# Side-chain swaps in a nanobody against a RelE/ParE family toxin

The target, a bacterial RelE/ParE family toxin of a type II toxin-antitoxin system: MELTFSKDALKFLKKLPTKDVKRVQTKILYLLNSVEQSGLVPSGELDIKALEGEWQGFLRMRVGKIRIIFAINSELDELQIHGINFRGNAYKTLSVDHAVALKIRT

The starting nanobody: QVQLVESGGGLVQAGGSLRLSCAASGRISSYYPMGWFRQAPGKEREFVAVVLFGGISTDYAHSVKGRFTISRDNAKNTVYLQMNSLKPEDTAVYYCAVAKYTFEEDSIDYWGQGTQVTVSS

Computed backbone of the complex, before any changes:
């Protein structure tokens, strides 16, 4: 399963203090490995909720005061990170460039 | 199964520079943290540097910050450690490491064999 990031999520990660980047990385990798092993989102172990309304099909994971918006695309075999922001921010419009498979360029 | 192969170690005078390389074979995603630890004679193995999210963020031990630069070539799954202004205290075996979750010594999933760096005064 490929892990992909939107441009906005990567910009946010670049601004985070390193300790917060490490925490986010650990939780995202735990999520990825859990989905790969079981096909299930580990909502009992991670602070994850499904989003509703206009955001239906997206999930939200909290890591301290950081909120991560993601989706699992079974057709592409991708865990897609669509947004990363601080708690309390309004959900921003998802970028049409969300299909960019940012494998962390060289 | 992942194998890590370090290269670039050797003998150098104080104030000199070395560049270490670590190539990973097998299936490693660029999002796995990858970096370096070192162990001097008679000391515990210690963190040196790490690349997070394939280059989005880096971290360094306080003792090497400003002198060492870590980078990653994601196409080759290779990490580099540029070591400048080397001191005798930098003498150690340098180990490449990869973690699936957390880049801490107790949580490393793959270790390289190590490469010796010796800094003479």
């Amino acid at each position: 399963m490929e892990l992909t990031f939107s441009k906005d999520a990567l910009k946010f990660l670049k601004k985070l203090p390193t300790k917060d980047v490490k925490r986010v990385q650990t939780k995202i990798l735990y999520l990825l490995n859990s989905v790969e092993q079981s096909g299930l989102v580990p909502s009992g172990e991670l602070d994850i909720k499904a989003l509703e309304g206009e955001w239906q099909g997206f999930l939200r994971m909290r890591v301290g005061k950081i909120r991560i918006i993601f989706a699992i695309n079974s057709e592409l075999d991708e865990l897609q990170i669509h947004g990363i922001n601080f708690r309390g921010n309004a959900y921003k419009t998802l970028s049409v460039d969300h299909a960019v498979a940012l494998k962390i360029r060289t | 199964q992942v194998q890590l192969v370090e290269s670039g170690g050797g003998l150098v005078q104080a104030g000199g520079s070395l560049r270490l390389s670590c190539a990973a074979s097998g299936r490693i995603s660029s999002y796995y943290p990858m970096g370096w630890f070192r162990q001097a004679p008679g000391k515990e193995r210690e963190f040196v540097a790490v690349v997070l999210f394939g280059g989005i963020s880096t971290d360094y031990a306080h003792s090497v910050k400003g002198r060492f630069t870590i980078s990653r070539d994601n196409a080759k799954n290779t990490v580099y450690l540029q070591m400048n202004s080397l001191k005798p205290e930098d003498t150690a075996v340098y180990y490449c490491a990869v973690a699936k979750y957390t880049f801490e010594e107790d949580s490393i999933d793959y270790w390289g064999q190590g490469t010796q760096v010796t800094v003479s005064s």

The site was largely helical, with an adjoining strand. The binder's CDR2 lay against target L13, V21, K22 and Q25, CDR1 reached target L3 and L29, and CDR3 met target T26, Y30 and N33. Residues are numbered sequentially along each chain, not by an antibody scheme.

All structures and binding outcomes here were computed by a model, not measured. Each design carried two swaps in the binder and was compared with the parent sequence, the best found up to that point.

## 1. Positions 53 and 102

The first design combined F to L at position 53 (CDR2) with T to S at position 102 (CDR3). F53 had packed against target F5, L13, V21, V24, Q25 and I28, and T102 had hydrogen-bonded to target T26.

The pair was predicted to be advantageous and was carried forward. L53 retained target L13 and Q25, including a backbone hydrogen bond to the latter, while S102 only grazed T26. Binder Y32 gained a hydrogen bond to target N33, but the otherwise sparser contacts did not explain the gain.

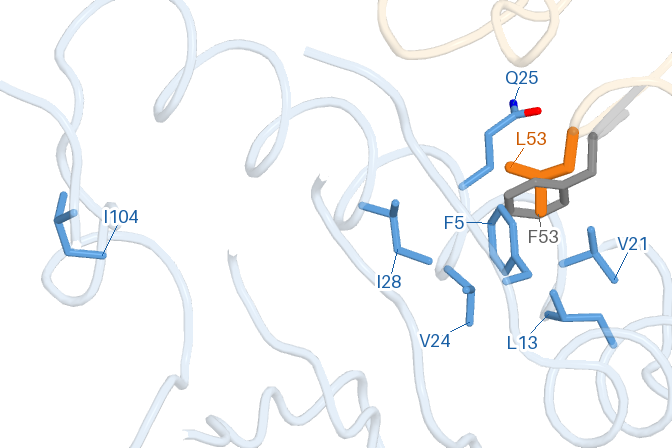
F to L at position 53 near target F5, L13 and Q25, with the old side chain gray, the new orange and target residues blue. Here and below, any dashes link polar atoms that lie close in one sampled model; only those that persist from model to model count as bonds in the text.

## 2. Positions 53 and 102

L to R at position 53 accompanied S to A at position 102. L53 had rested on target L13 and Q25, and S102 had brushed target T26.

This design underperformed badly in silico, and no reliable pose emerged. Arginine's charge probably suited the mostly nonpolar surroundings poorly.

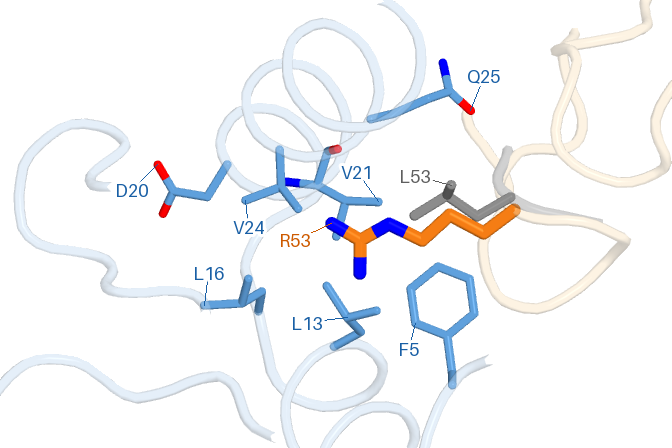
L to R at position 53, laid onto the parent's pose, near target F5, L13 and V21.

## 3. Positions 32 and 52

The swaps were Y to W at position 32 (CDR1) and L to F at position 52 (CDR2). Y32 had touched target L29 and N33, and L52 had packed against target V21, K22 and Q25.

They were expected to reduce affinity sharply. W32 lost the hydrogen bond to target N33, and F52 lost V21. Either larger side chain may have fitted poorly.

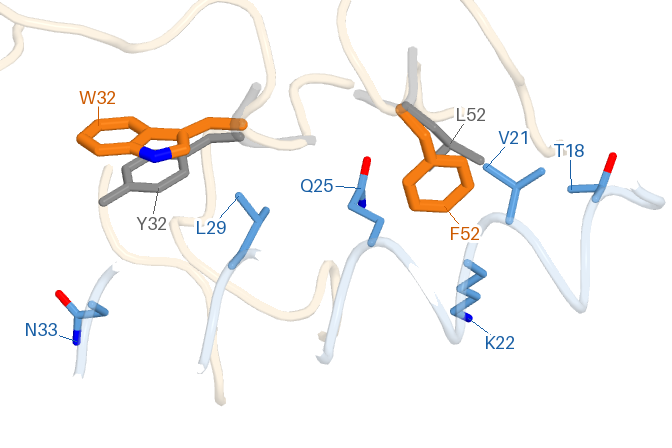
Y to W at position 32 and L to F at position 52, with target V21, K22, L29 and N33.

## 4. Positions 52 and 57

L to Q at position 52 was paired with S to D at position 57. Both original residues had contacted target V21.

The prediction was severely damaging, with no dependable pose. Polar and charged groups may have been poor cover for the valine.

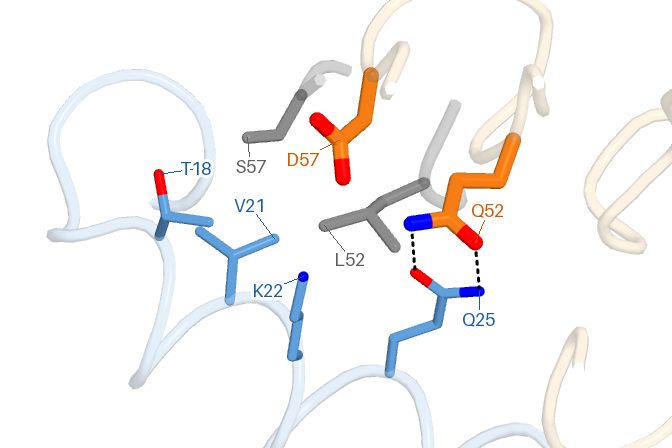
L to Q at position 52 and S to D at position 57, near target T18, V21 and K22.

## 5. Positions 52 and 100

Next came L to R at position 52 and K to S at position 100. L52 had lain on target V21, K22 and Q25, while K100, in CDR3, had skimmed target L29 and N33.

The pair was expected to hurt considerably. R52 hydrogen-bonded to target Q25, and the S100 backbone to target N33. However, R52 left V21 and brought positive charge close to target K22, whose salt bridge passed from binder D59 to binder E104. Repulsion and lost packing plausibly outweighed the new bonds.

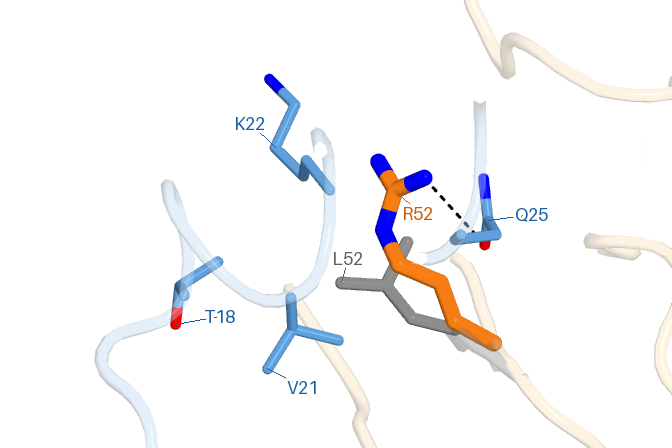
L to R at position 52, with target V21, K22 and Q25.

## 6. Positions 31 and 59

This design carried Y to W at position 31 and D to N at position 59. Y31 had packed against target L3 and F5, and D59 had touched target T18 and formed a salt bridge with K22.

It fell far short of the parent sequence in silico, and its placement was uncertain. Neutral asparagine could not preserve the salt bridge, and tryptophan may have been too bulky.

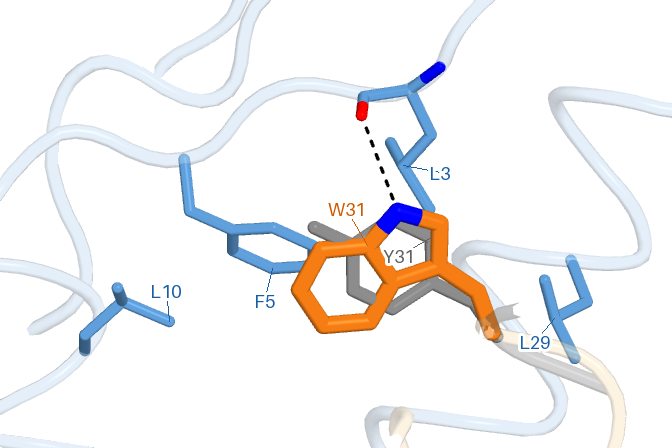
Y to W at position 31, beside target L3, F5 and L29.

## 7. Positions 58 and 100

T to S at position 58 joined K to R at position 100. T58 had lightly touched target T18, as K100 had target L29 and N33.

These swaps were predicted to be tolerated, without gain, so the parent sequence stayed. S58 remained marginal, and the R100 backbone hydrogen-bonded to target N33. Both preserved their chemical class at the interface's edge, which may explain the indifference.

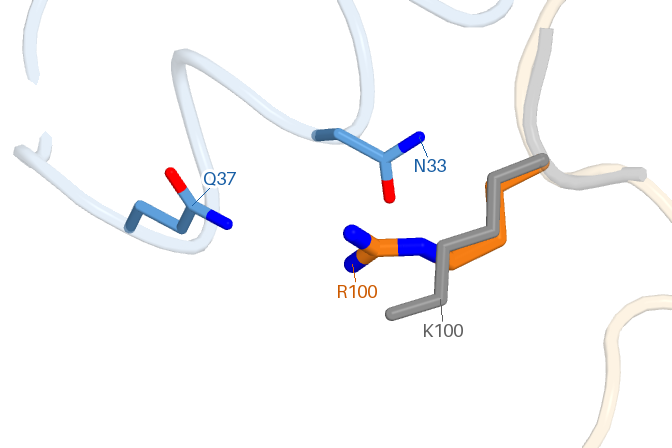
K to R at position 100, near target N33 and Q37.

## 8. Positions 52 and 101

L to D at position 52 was combined with Y to A at position 101. L52 had covered target V21, K22 and Q25, and Y101 had covered target L29, Y30 and N33.

A large reduction in affinity was expected, and the binder could not be placed reliably. Removing nonpolar surface from two loops at once was a likely cause.

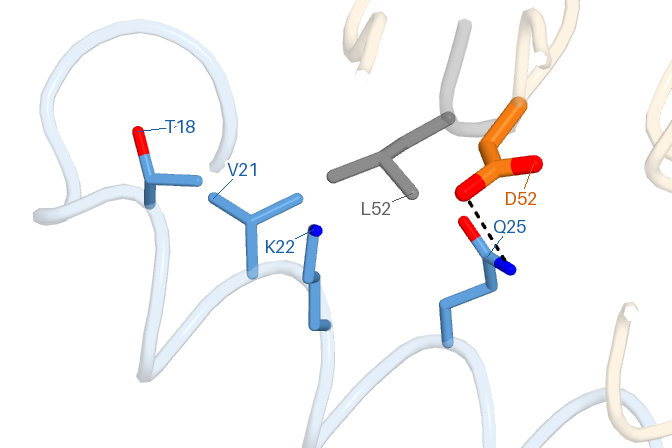
L to D at position 52, with target V21, K22 and Q25.

## 9. Positions 29 and 53

S to N at position 29 came with L to F at position 53. S29 had made no lasting contact, and L53 had touched target L13 and Q25.

The design performed about like the parent sequence in silico and was not adopted. N29 grazed target M1, L3 and L32, while F53 recovered its original, broader packing. The pocket apparently accepted either leucine or phenylalanine, so more contact did not mean better predicted binding.

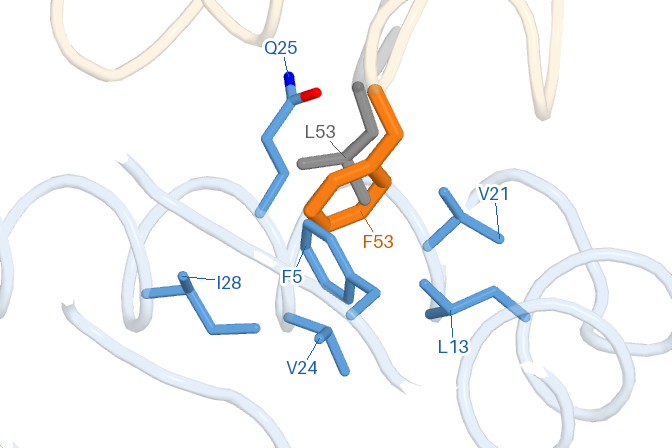
L to F at position 53, among target F5, L13, V21 and I28.

## 10. Positions 100 and 101

Two neighbors changed, K to R at position 100 and Y to I at position 101. K100 had brushed target L29 and N33, and Y101 had packed against target L29, Y30 and N33.

Together they were expected to enhance affinity, and both entered the parent sequence. R100 hydrogen-bonded to target N33 through backbone and side chain, while binder Y32 lost its bond there. I101 settled on target T26 and Y30. Since arginine had brought no gain in design 7, a better-fitting isoleucine perhaps mattered, alone or with R100.

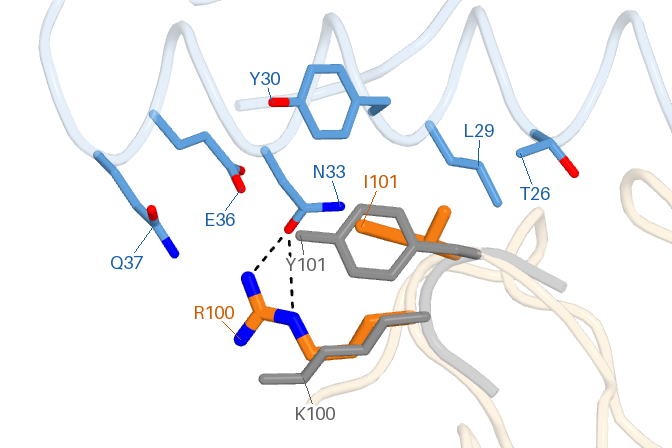
K to R at position 100 and Y to I at position 101, with target T26, Y30 and N33.

## 11. Positions 53 and 101

L to I at position 53 accompanied I to P at position 101. L53 had contacted target L13 and Q25, and I101 target T26 and Y30.

The combination was predicted to be highly damaging. I53 added target F5 and V21, but P101 made only glancing contacts. Binder R100 lost its backbone bond to target N33, though it gained a salt bridge with E36. Proline may have distorted CDR3, but isoleucine's branching could also have contributed.

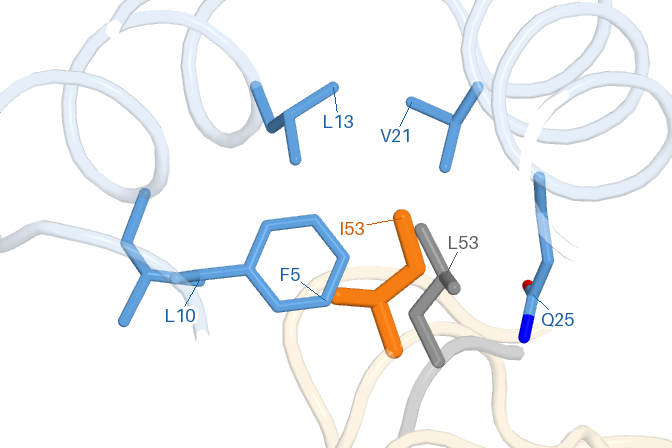
L to I at position 53, near target F5, L13, V21 and Q25.

## 12. Positions 105 and 107

Further along CDR3, the swaps were E to L at position 105 and S to D at position 107. Neither original residue had consistently touched the target.

They were expected neither to help nor to hurt, and were not kept. The replacements also made no stable contact, which probably accounted for this.

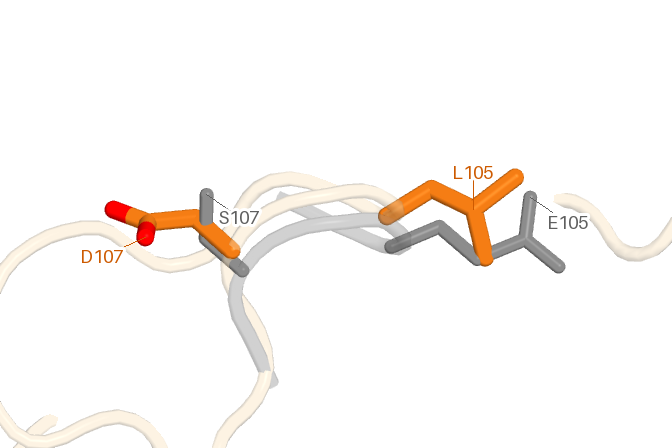
E to L at position 105 and S to D at position 107, with no target residue close enough to draw.

## 13. Positions 54 and 105

G to Y at position 54, in CDR2, was paired with E to L at position 105. Neither position had held a persistent contact.

This design outperformed the parent sequence in silico and replaced it. Y54 packed against target F5 and L10, while L105 remained uninvolved. Binder L53 reached target F5, and binder Y31 hydrogen-bonded to target E2 and the L3 backbone. Some contacts vanished, including binder I56 with target L10 and binder I101 with target T26. Given design 12, the tyrosine was the likelier contributor, its ring covering nonpolar surface that glycine could not.

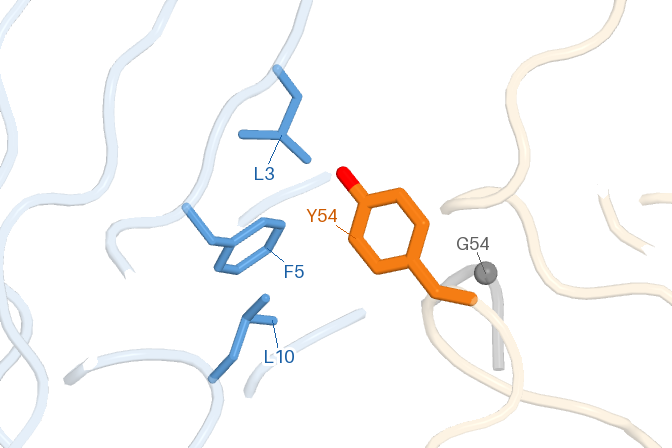
G to Y at position 54, beside target L3, F5 and L10.

## 14. Positions 54 and 58

Y to G at position 54 came with T to S at position 58. Y54 had rested on target F5 and L10, and the T58 backbone had hydrogen-bonded to target T18.

The pair was expected to hurt. G54 made no lasting contact, S58 merely grazed target T18, and binder Y31 lost both hydrogen bonds. Because S58 had been tolerated earlier, losing the ring was the more probable cause.

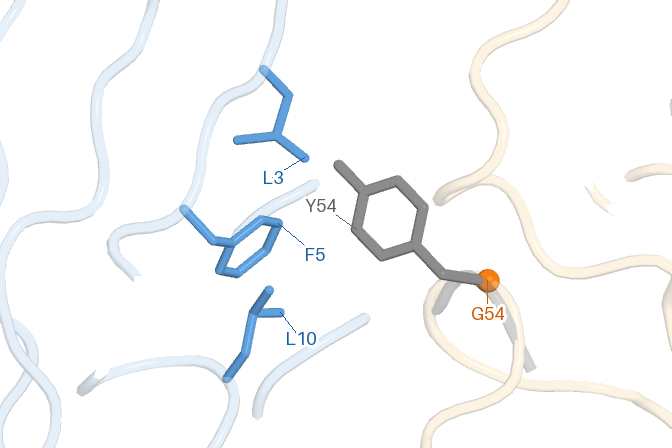
Y to G at position 54, near target L3, F5 and L10.

## 15. Positions 32 and 101

This design combined Y to K at position 32 with I to T at position 101. Y32 had packed against target L29, and I101 against target Y30 and N33.

Predicted affinity fell steeply. K32 had no stable contact, T101 shifted to target L29, and binder Y31 again lost its hydrogen bonds. More polar side chains apparently suited this helix face less well.

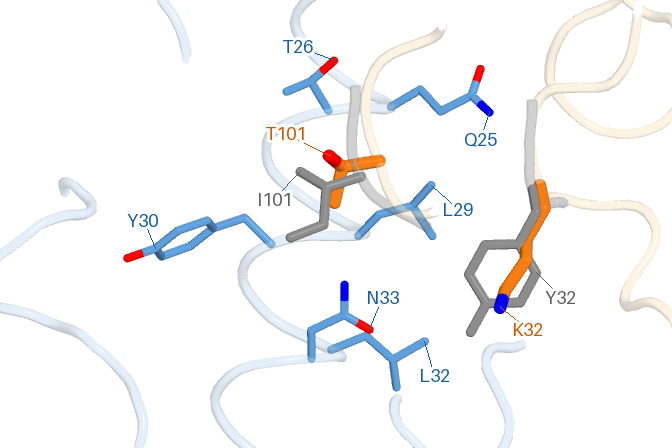
Y to K at position 32 and I to T at position 101, with target L29, Y30 and N33.

## 16. Positions 31 and 59

Y to K at position 31 joined D to S at position 59. Y31 had hydrogen-bonded to target E2 and L3 and packed against L3, L29 and L32. D59 had paired with target K22.

The swaps were predicted to be very damaging. K31 kept the packing but neither hydrogen bond, S59 lacked the salt bridge, and binder Y54 left target L10. Either set of lost polar contacts could have been responsible.

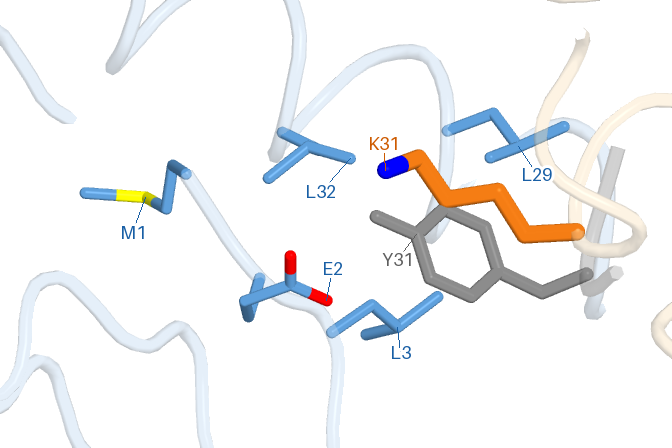
Y to K at position 31, with target E2, L3, L29 and L32.

## 17. Positions 52 and 53

L to I at position 52 was combined with L to R at position 53. L52 had touched target V21, K22 and Q25, and L53 target F5 and Q25.

The design greatly underperformed in silico and yielded no trustworthy pose. As in design 2, charge in a nonpolar pocket was suspect, though I52 could not be cleared.

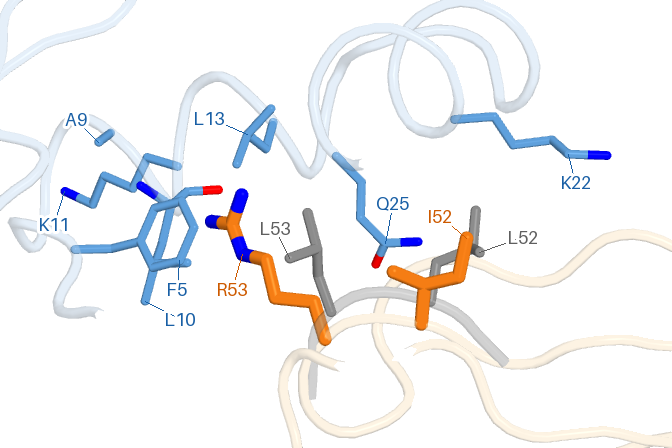
L to I at position 52 and L to R at position 53, laid onto the parent's pose, near target F5, L13 and K22.

## What the target wants from a binder

The best sequence was design 13: QVQLVESGGGLVQAGGSLRLSCAASGRISSYYPMGWFRQAPGKEREFVAVVLLYGISTDYAHSVKGRFTISRDNAKNTVYLQMNSLKPEDTAVYYCAVARISFELDSIDYWGQGTQVTVSS

It carried L53, Y54, R100, I101, S102 and L105, and far outperformed the starting nanobody in silico, with a confidently modelled interface.

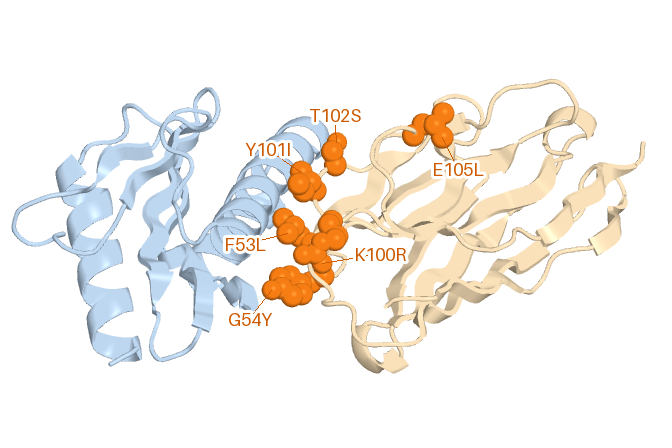
The final complex, with the target pale blue, the binder pale orange and side chains differing from the start as orange spheres.

The predictions favored a nonpolar CDR2 core: leucine at position 52 against target V21, K22 and Q25, leucine or phenylalanine at 53, and tyrosine at 54 over target F5 and L10. In CDR1, they favored tyrosines at 31, bonding to target E2 and L3, and at 32, on target L29. In CDR3, isoleucine at 101 against target Y30 worked alongside arginine at 100, which finally paired with target E36. Aspartate at 59 supplied a countercharge for target K22.

Because swaps came in pairs, the warnings concern combinations. The predictions disfavored designs that replaced L52, put arginine at 53, removed the acid at 59, exchanged either CDR1 tyrosine for tryptophan or lysine, or put alanine, proline or threonine at 101. Positions 105 and 107, off the interface, appeared permissive.